Target: TIGR00725 family protein

Target sequence: MDRPYVAVIGAGQATPEQERVAERVGALLAEAGAVLVSGGRGGVMLASCRGAYERGGTTVGLLPGADRAEGNPFLTVALPTGMGELRNGLVARTADGLIAVGGGWGTLSEIGFAMRLGRPLAAVGSWTVSGPEAGLSYPTVETAEAAVSLVLRQLS

Starting minibinder: SWEDIFENEFKYMNLEQVERVVDRYYDEQKRDFQRWRRRRRGRFSERKNRELDRIFEHVMEKVIELLFGVYAYLHGDGDGREGQRQFEDYRRRR

The predicted pose of the binder on its target:
């Protein structure tokens, strides 16, 4: 199966707007035939998984611990990796591309992994980062539609 | 925990020892995945089950690749090339 794997990362406690964006991202990814990769917990992760799952999409949760009960109810498959915080790097490594919606330091770490690995990334209301060297940036867009379109075009 | 393995074991292991740890992890994850599927008897079509198997193997490949990357890093590989070679060699032999 050559379906693209796209991660949706972001706030563990999402605002209503972040939930709406994340859910729409998930729905669009499912409609495009992408596999949604997630840390599998709450907030943006849950909302995006819900959006994809309700469209019949495949959602994969990479859980930090050993207990599947940690996963949100919208995972097609939950994988209790036991990797703890390394799970953030695993999310980025497993994905072909990523979409970030809001988020705190955990999201920033996943953005860092994505950029180091050269994965396409689009942000909606997430971190804006500037580094000391040219080319250390990624696009920020205003809508779920723009984010999904941008990432998927780079994977085609 | 992987934190304990990294700090107390990986940096003192040779490659063969690391490969055995990786093999045990994979086997444990595969048994857990297969148990999970058995508990969901008839829930998924044969086509869907094949898709889930491919997803599992894809994720495990990335986990294993990451583990060799950490091992190589702890042994002085700053750019990730040696870890990648060790992973590719392991994959070929498996």
């Amino acid at each position: 199966m050559d379906r693209p794997y796209v991660a949706v990362i972001g706030a563990g406690q999402a605002t209503p707007e972040q939930e709406r964006v994340a859910e729409r991202v998930g729905a669009l990814l499912a409609e495009a035939g992408a596999v949604l990769v997630s840390g599998g917990r709450g907030g943006v992760m849950l909302a995006s998984c819900r959006g994809a799952y309700e469209r019949g999409g495949t959602t994969v949760g990479l859980l930090p611990g050993a207990d599947r009960a940690e996963g949100n109810p919208f995972l097609t498959v939950a994988l209790p990796t036991g990797m703890g915080e390394l799970r953030n790097g695993l999310v980025a490594r497993t994905a072909d591309g990523l979409i970030a919606v809001g988020g705190g330091w955990g999201t920033l770490s996943e953005i860092g992994f994505a950029m180091r690995l050269g994965r396409p990334l689009a942000a909606v209301g997430s971190w804006t980062v500037s580094g000391p060297e040219a080319g250390l940036s990624y696009p920020t867009v205003e809508t779920a539609e723009a984010a999904v379109s941008l990432v998927l075009r780079q994977l085609s | 925990s992987w934190e304990d393995i990294f700090e107390n074991e990986f940096k003192y292991m040779n490659l063969e020892q690391v490969e055995r740890v990786v093999d045990r992890y994979y086997d444990e994850q595969k048994r857990d995945f297969q148990r999970w599927r058995r508990r969901r008897r008839g829930r998924f079509s044969e086509r869907k089950n094949r898709e889930l198997d491919r997803i599992f193997e894809h994720v495990m490949e990335k986990v294993i690749e990451l583990l060799f990357g950490v091992y190589a890093y702890l042994h002085g590989d700053g750019d990730g090339r040696e870890g990648q070679r060790q992973f590719e060699d392991y994959r070929r032999r498996r």

All structures and effects on binding described here were estimates from a structure prediction model, and none was measured.

## Variant 1: K62L

When K62L was introduced, predicted binding was far looser than for the starting design, which remained the baseline. The lysine on binder helix 3 had lain against target R93, despite the nearby positive charge of target R119. Leucine touched target T94 instead, and binder H58 lost its hydrogen bond to that residue's backbone. Lysine's long, flexible chain probably suited this site better than a branched hydrophobe.

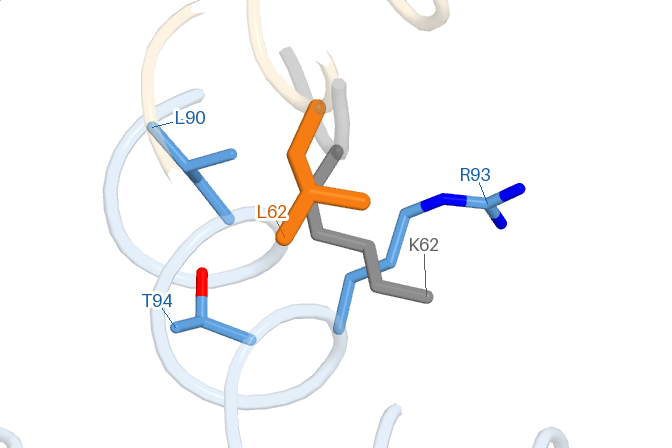
K62L is shown beside target L90, R93 and T94, with the old side chain gray, the new one orange and target residues blue. Each close-up shows one of several predicted models, with close polar atoms joined by dashes; a bond that most other predictions lack is treated as absent in the text.

## Variant 2: D32F+H58F

D32F+H58F, within the binding region, strongly disfavored predicted binding and was dropped. On helix 2, F32 traded a salt bridge with target R68 for a backbone hydrogen bond. On helix 3, F58 still met target Y5 but could not form histidine's bond to the target T94 backbone. Either replacement could have been responsible.

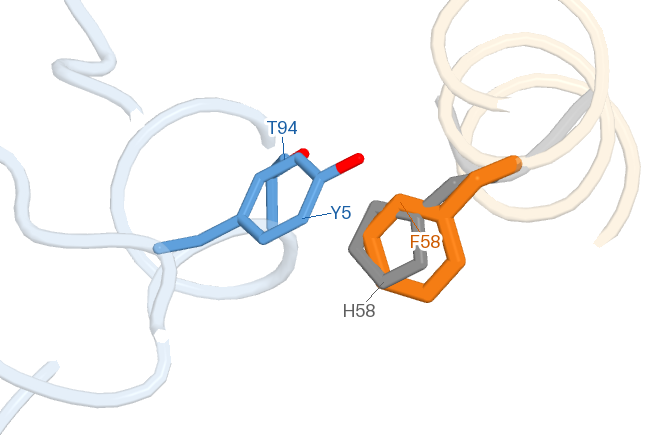
H58F is shown with target Y5 and T94.

## Variant 3: D32R

Under D32R, computed affinity held about steady, and the baseline stood. Reversing the charge removed the salt bridge to target R68, while the arginine hydrogen-bonded to the backbone of target A66. The bridge therefore seemed replaceable.

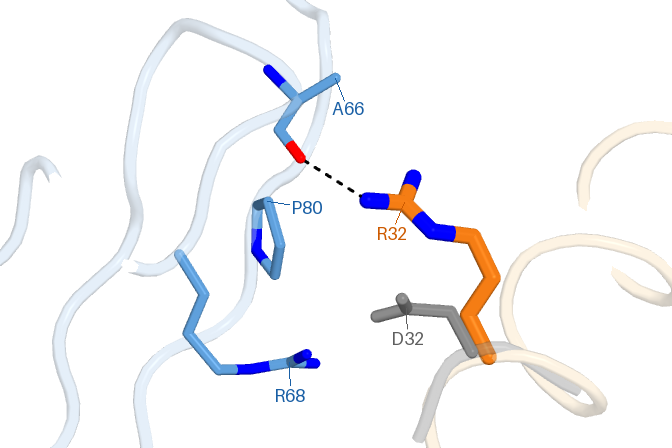
D32R is shown with target A66, R68 and P80.

## Variant 4: Y25R+E65D+L66Y

Y25R+E65D+L66Y was flagged as making little difference to predicted affinity and was not kept. On helix 2, R25 lost tyrosine's hydrogen bond to the target T81 backbone. On helix 3, D65 preserved the salt bridge to target R93. Its neighbor Y66 covered target M83, G89, L90 and R93 and bonded to the target L86 backbone, a surface that leucine had only grazed. Gains and losses may have cancelled.

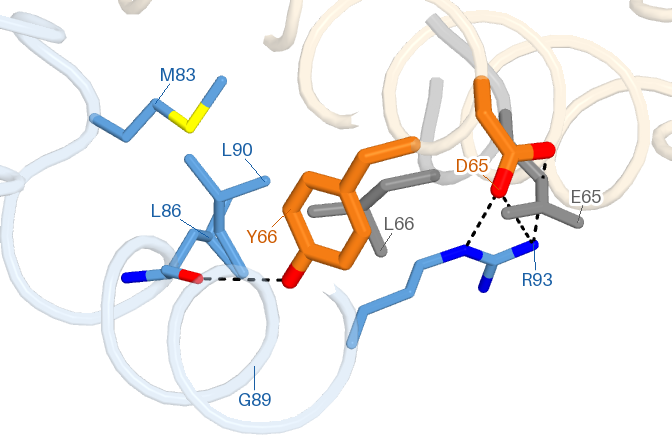
L66Y and E65D are shown with target M83, L86, G89, L90 and R93.

## Variant 5: R40N

Carrying R40N, the modelled complex appeared more stable than the baseline, and this variant took its place. Neither side chain at this helix 2 position made lasting contact with the target. Binder E51 gained contact with its salt-bridge partner, target R3, but the contacts did not clearly explain the improvement.

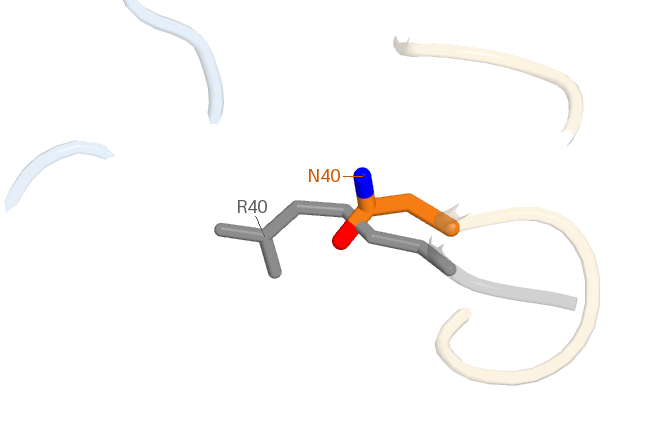
R40N is shown with no target residue near enough to draw.

## Variant 6: F56Y+E65V

The model suggested that F56Y+E65V left affinity far lower than before, so the baseline stayed. On helix 3, position 56 only brushed target L79 with either ring, whereas V65 gave up the salt bridge to target R93. Losing that charge pair was the likelier cause, though it was not tested alone.

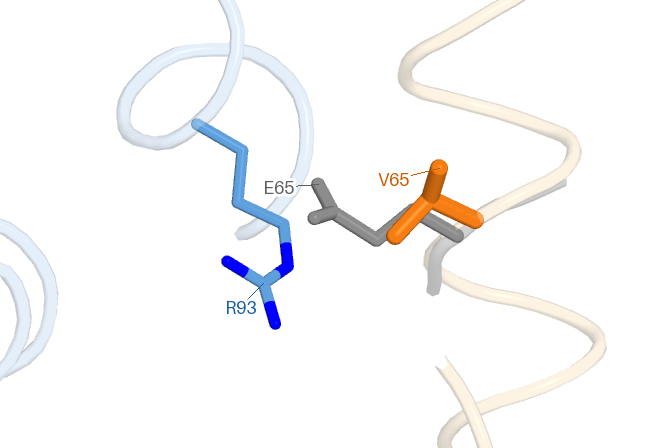
E65V is shown with target R93.

## Variant 7: Q29R+K48E

With Q29R+K48E introduced, predicted binding stayed about level, and neither was adopted. R29 on helix 2 donated a hydrogen bond to the target P80 backbone, as glutamine had. E48 on helix 3 lost lysine's bond to target T58 but also removed a like charge near target R3, plausibly an even trade.

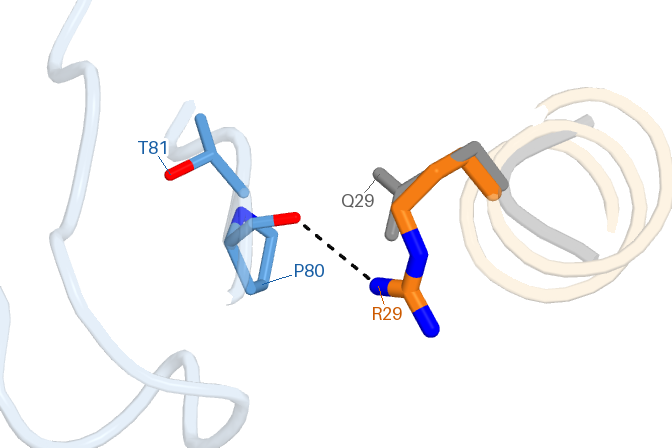
Q29R is shown with target P80 and T81.

## Variant 8: F6W+R43Q

F6W+R43Q favored binding in the prediction, and both joined the baseline. On helix 1, phenylalanine had touched target L86. The larger tryptophan also reached target M83, and its ring NH bonded to the target G82 backbone. Q43 on helix 2 shed only faint contacts with target Y53 and T76. The contacts pointed toward W6, although the two replacements were not separated.

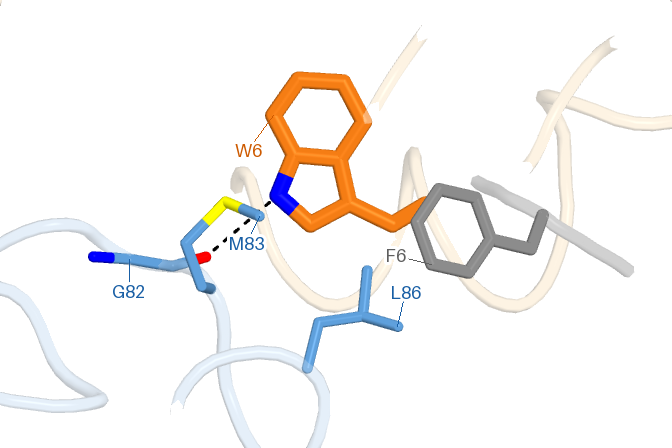
F6W is shown with target G82, M83 and L86, the old binder overlaid on the new pose.

## Variant 9: E3Y+W6T+K62D

Under E3Y+W6T+K62D, expected affinity went down sharply, and the baseline was retained. On helix 1, Y3 lost contact with target G82 and G84, and the small T6 let go of target G82, M83 and L86. D62 no longer lay along target R93, despite its complementary charge. The pose also shifted, making the loss hard to assign to one replacement.

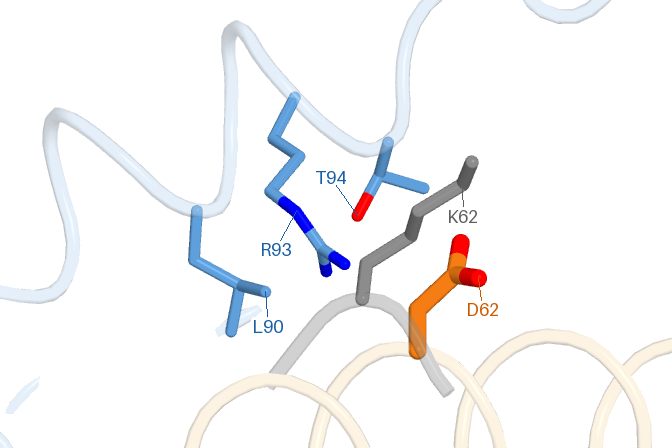
K62D is shown with target L90, R93 and T94.

## Variant 10: Q29H+E51Y

Q29H+E51Y was flagged for a large predicted affinity loss and set aside. H29 kept the hydrogen bond to the target P80 backbone. Y51 on helix 3 rested against target R3 and T58 but could not reproduce glutamate's salt bridge to that arginine. Farther away, binder W6 lost its hold on target G82 and L86. The missing charge or added bulk at position 51 may have unsettled the fit.

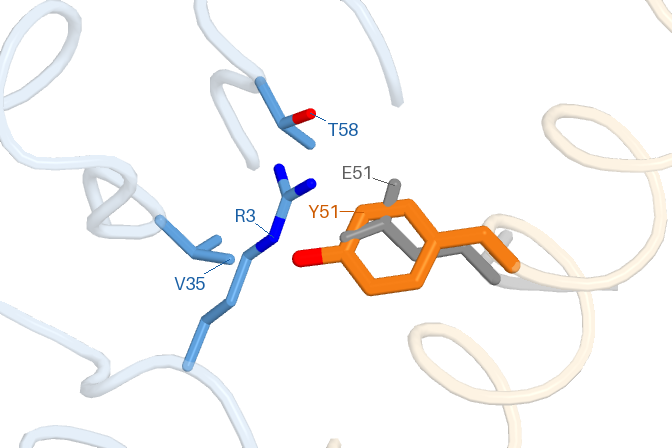
E51Y is shown with target R3, V35 and T58.

## Variant 11: W6F+K48Q+Q84R

Carrying W6F+K48Q+Q84R, the computed complex appeared less stable than the baseline, which stayed in place. F6 retained target L86 but lost target M83 and the bond to G82. Q48 released target T58, and position 84 on helix 4 remained out of contact. The smaller ring was a plausible contributor, since losing the T58 bond had been tolerated in variant 7.

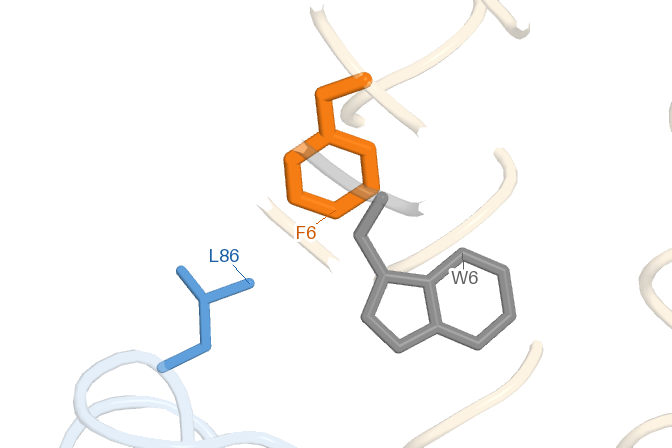
W6F is shown with target L86, the old binder overlaid on the new pose.

## Variant 12: W6F+E7L+V63A

The model suggested that W6F+E7L+V63A left affinity higher than before, and all three were carried forward. This time F6 touched both target M83 and L86, and L7 added a nonpolar contact with L86 where glutamate had made none. On helix 3, A63 kept target L90 but withdrew from target M83, which binder E3 and Y25 now reached. Binder E3 also bonded to the target E85 backbone. Alanine may have made room for helix 1 to settle, so the effect of W6F seemed to depend on the accompanying replacements.

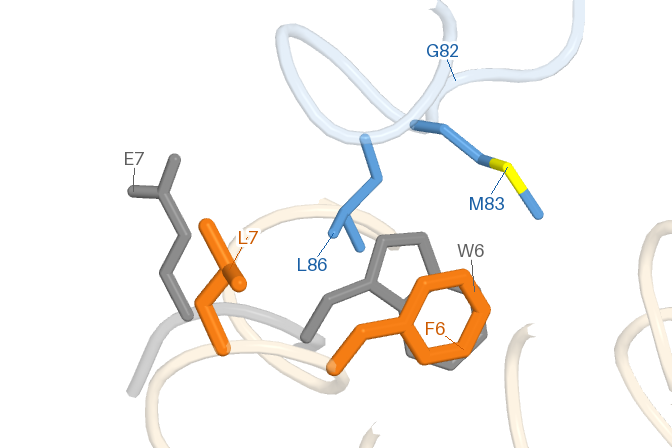
W6F and E7L are shown with target G82, M83 and L86.

## Variant 13: W2H+W36Q+A63Y

Introducing W2H+W36Q+A63Y gave much looser predicted binding, and the baseline stood. H2 on helix 1 firmed up a faint contact with target G82. Q36 on helix 2 kept target R68 and bonded to the target A78 backbone, but lost tryptophan's contact with target V77. Y63 added target M83 and a bond to the target T81 backbone. Lost hydrophobic cover at 36 or crowding at 63 may have outweighed the new hydrogen bonds.

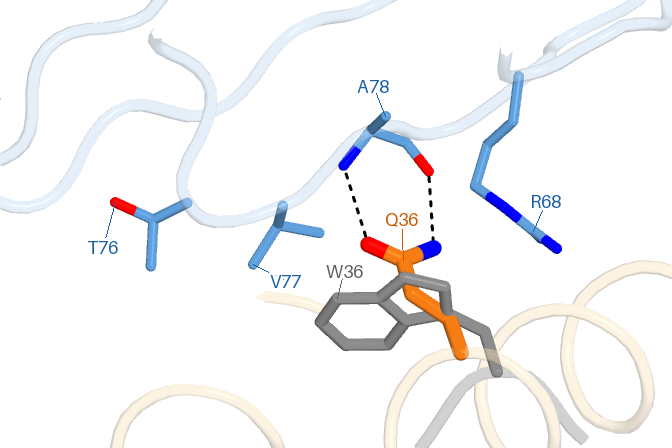
W36Q is shown with target R68, T76, V77 and A78.

## Variant 14: L7R+G69F

L7R+G69F had a roughly neutral influence on modelled binding and was not retained. R7 gave up leucine's contact with target L86, while F69 on helix 3 reached target R93, which glycine had not. Either these changes offset each other or neither mattered much.

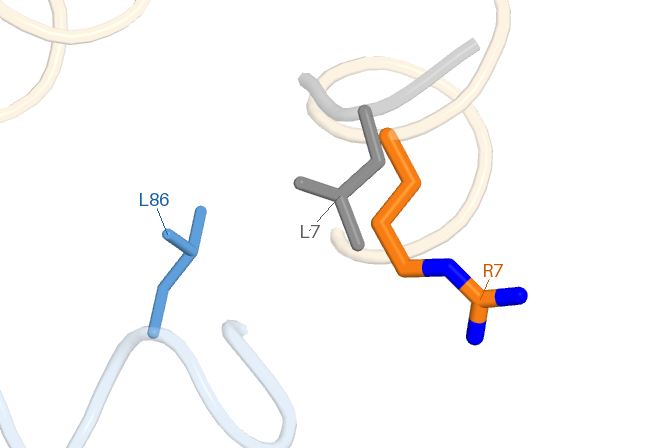
L7R is shown with target L86.

## Variant 15: Q29M+E51D

Under Q29M+E51D, predicted affinity held about steady, leaving the baseline unchanged. M29 exchanged the hydrogen bond to target P80 for nonpolar contact with target P80 and T81. D51 kept the salt bridge to target R3, suggesting that charge mattered more there than length.

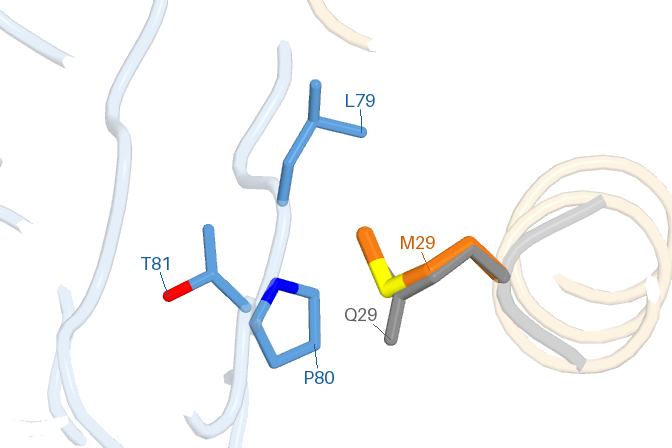
Q29M is shown with target L79, P80 and T81.

## Variant 16: L7R+F33Y+K48R

The model suggested that L7R+F33Y+K48R left affinity about where it was, and none was adopted. R7 only skimmed target E85 and L86, again hinting that leucine was dispensable. Position 33 on helix 2 stayed at the fringe of target R68, V77 and L79, and R48 preserved lysine's hydrogen bond to target T58.

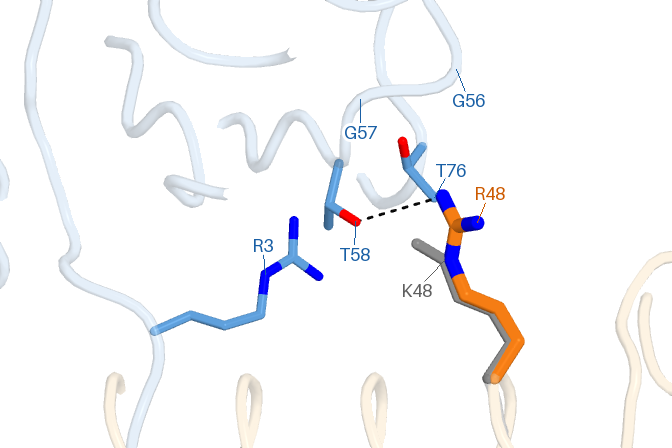
K48R is shown with target R3, G56, G57, T58 and T76.

## The resulting design

The best design was variant 12, predicted to bind far better than the start. It carried E7L+R40N+R43Q+V63A, with position 6 back at phenylalanine.

Final sequence: SWEDIFLNEFKYMNLEQVERVVDRYYDEQKRDFQRWRRRNRGQFSERKNRELDRIFEHVMEKAIELLFGVYAYLHGDGDGREGQRQFEDYRRRR

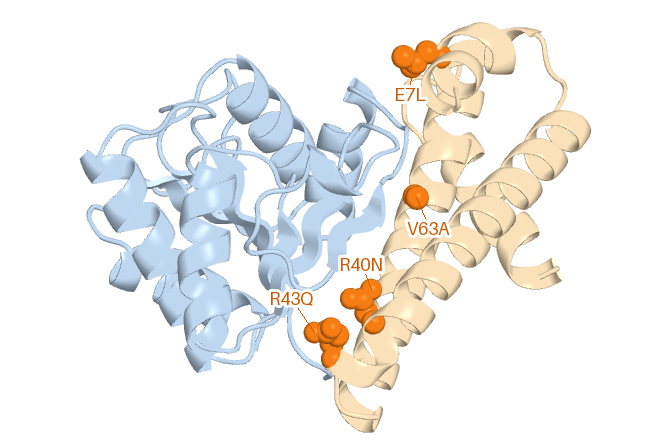
The whole final complex is shown with the target pale blue, the binder pale orange and side chains that differ from the start as orange spheres.

## What the predictions favored

The predictions favored nonpolar cover over target M83, L86 and L90, with an aromatic residue at binder position 6 and a small one at 63. Binder W36 and L52 covered target V77, while binder I55 and V59 met target V60, L62 and L79. Of those four binder positions, only 36 was varied.

Around this core, the preferred designs kept acids at binder positions 51 and 65, facing target R3 and R93, and aspartate was tolerated at either. They also kept binder K62 along target R93 and binder H58 beside target Y5 and T94. Binder positions 7, 29 and 48 accepted varied chemistry.

The clearest replacement to avoid was K62L, the only one that did badly alone. Removing the acid at 51 or 65, putting a smaller polar residue at 6 or 36, placing tyrosine at 63 and introducing D32F+H58F all accompanied large predicted losses, but only in combinations, so their individual costs remained uncertain.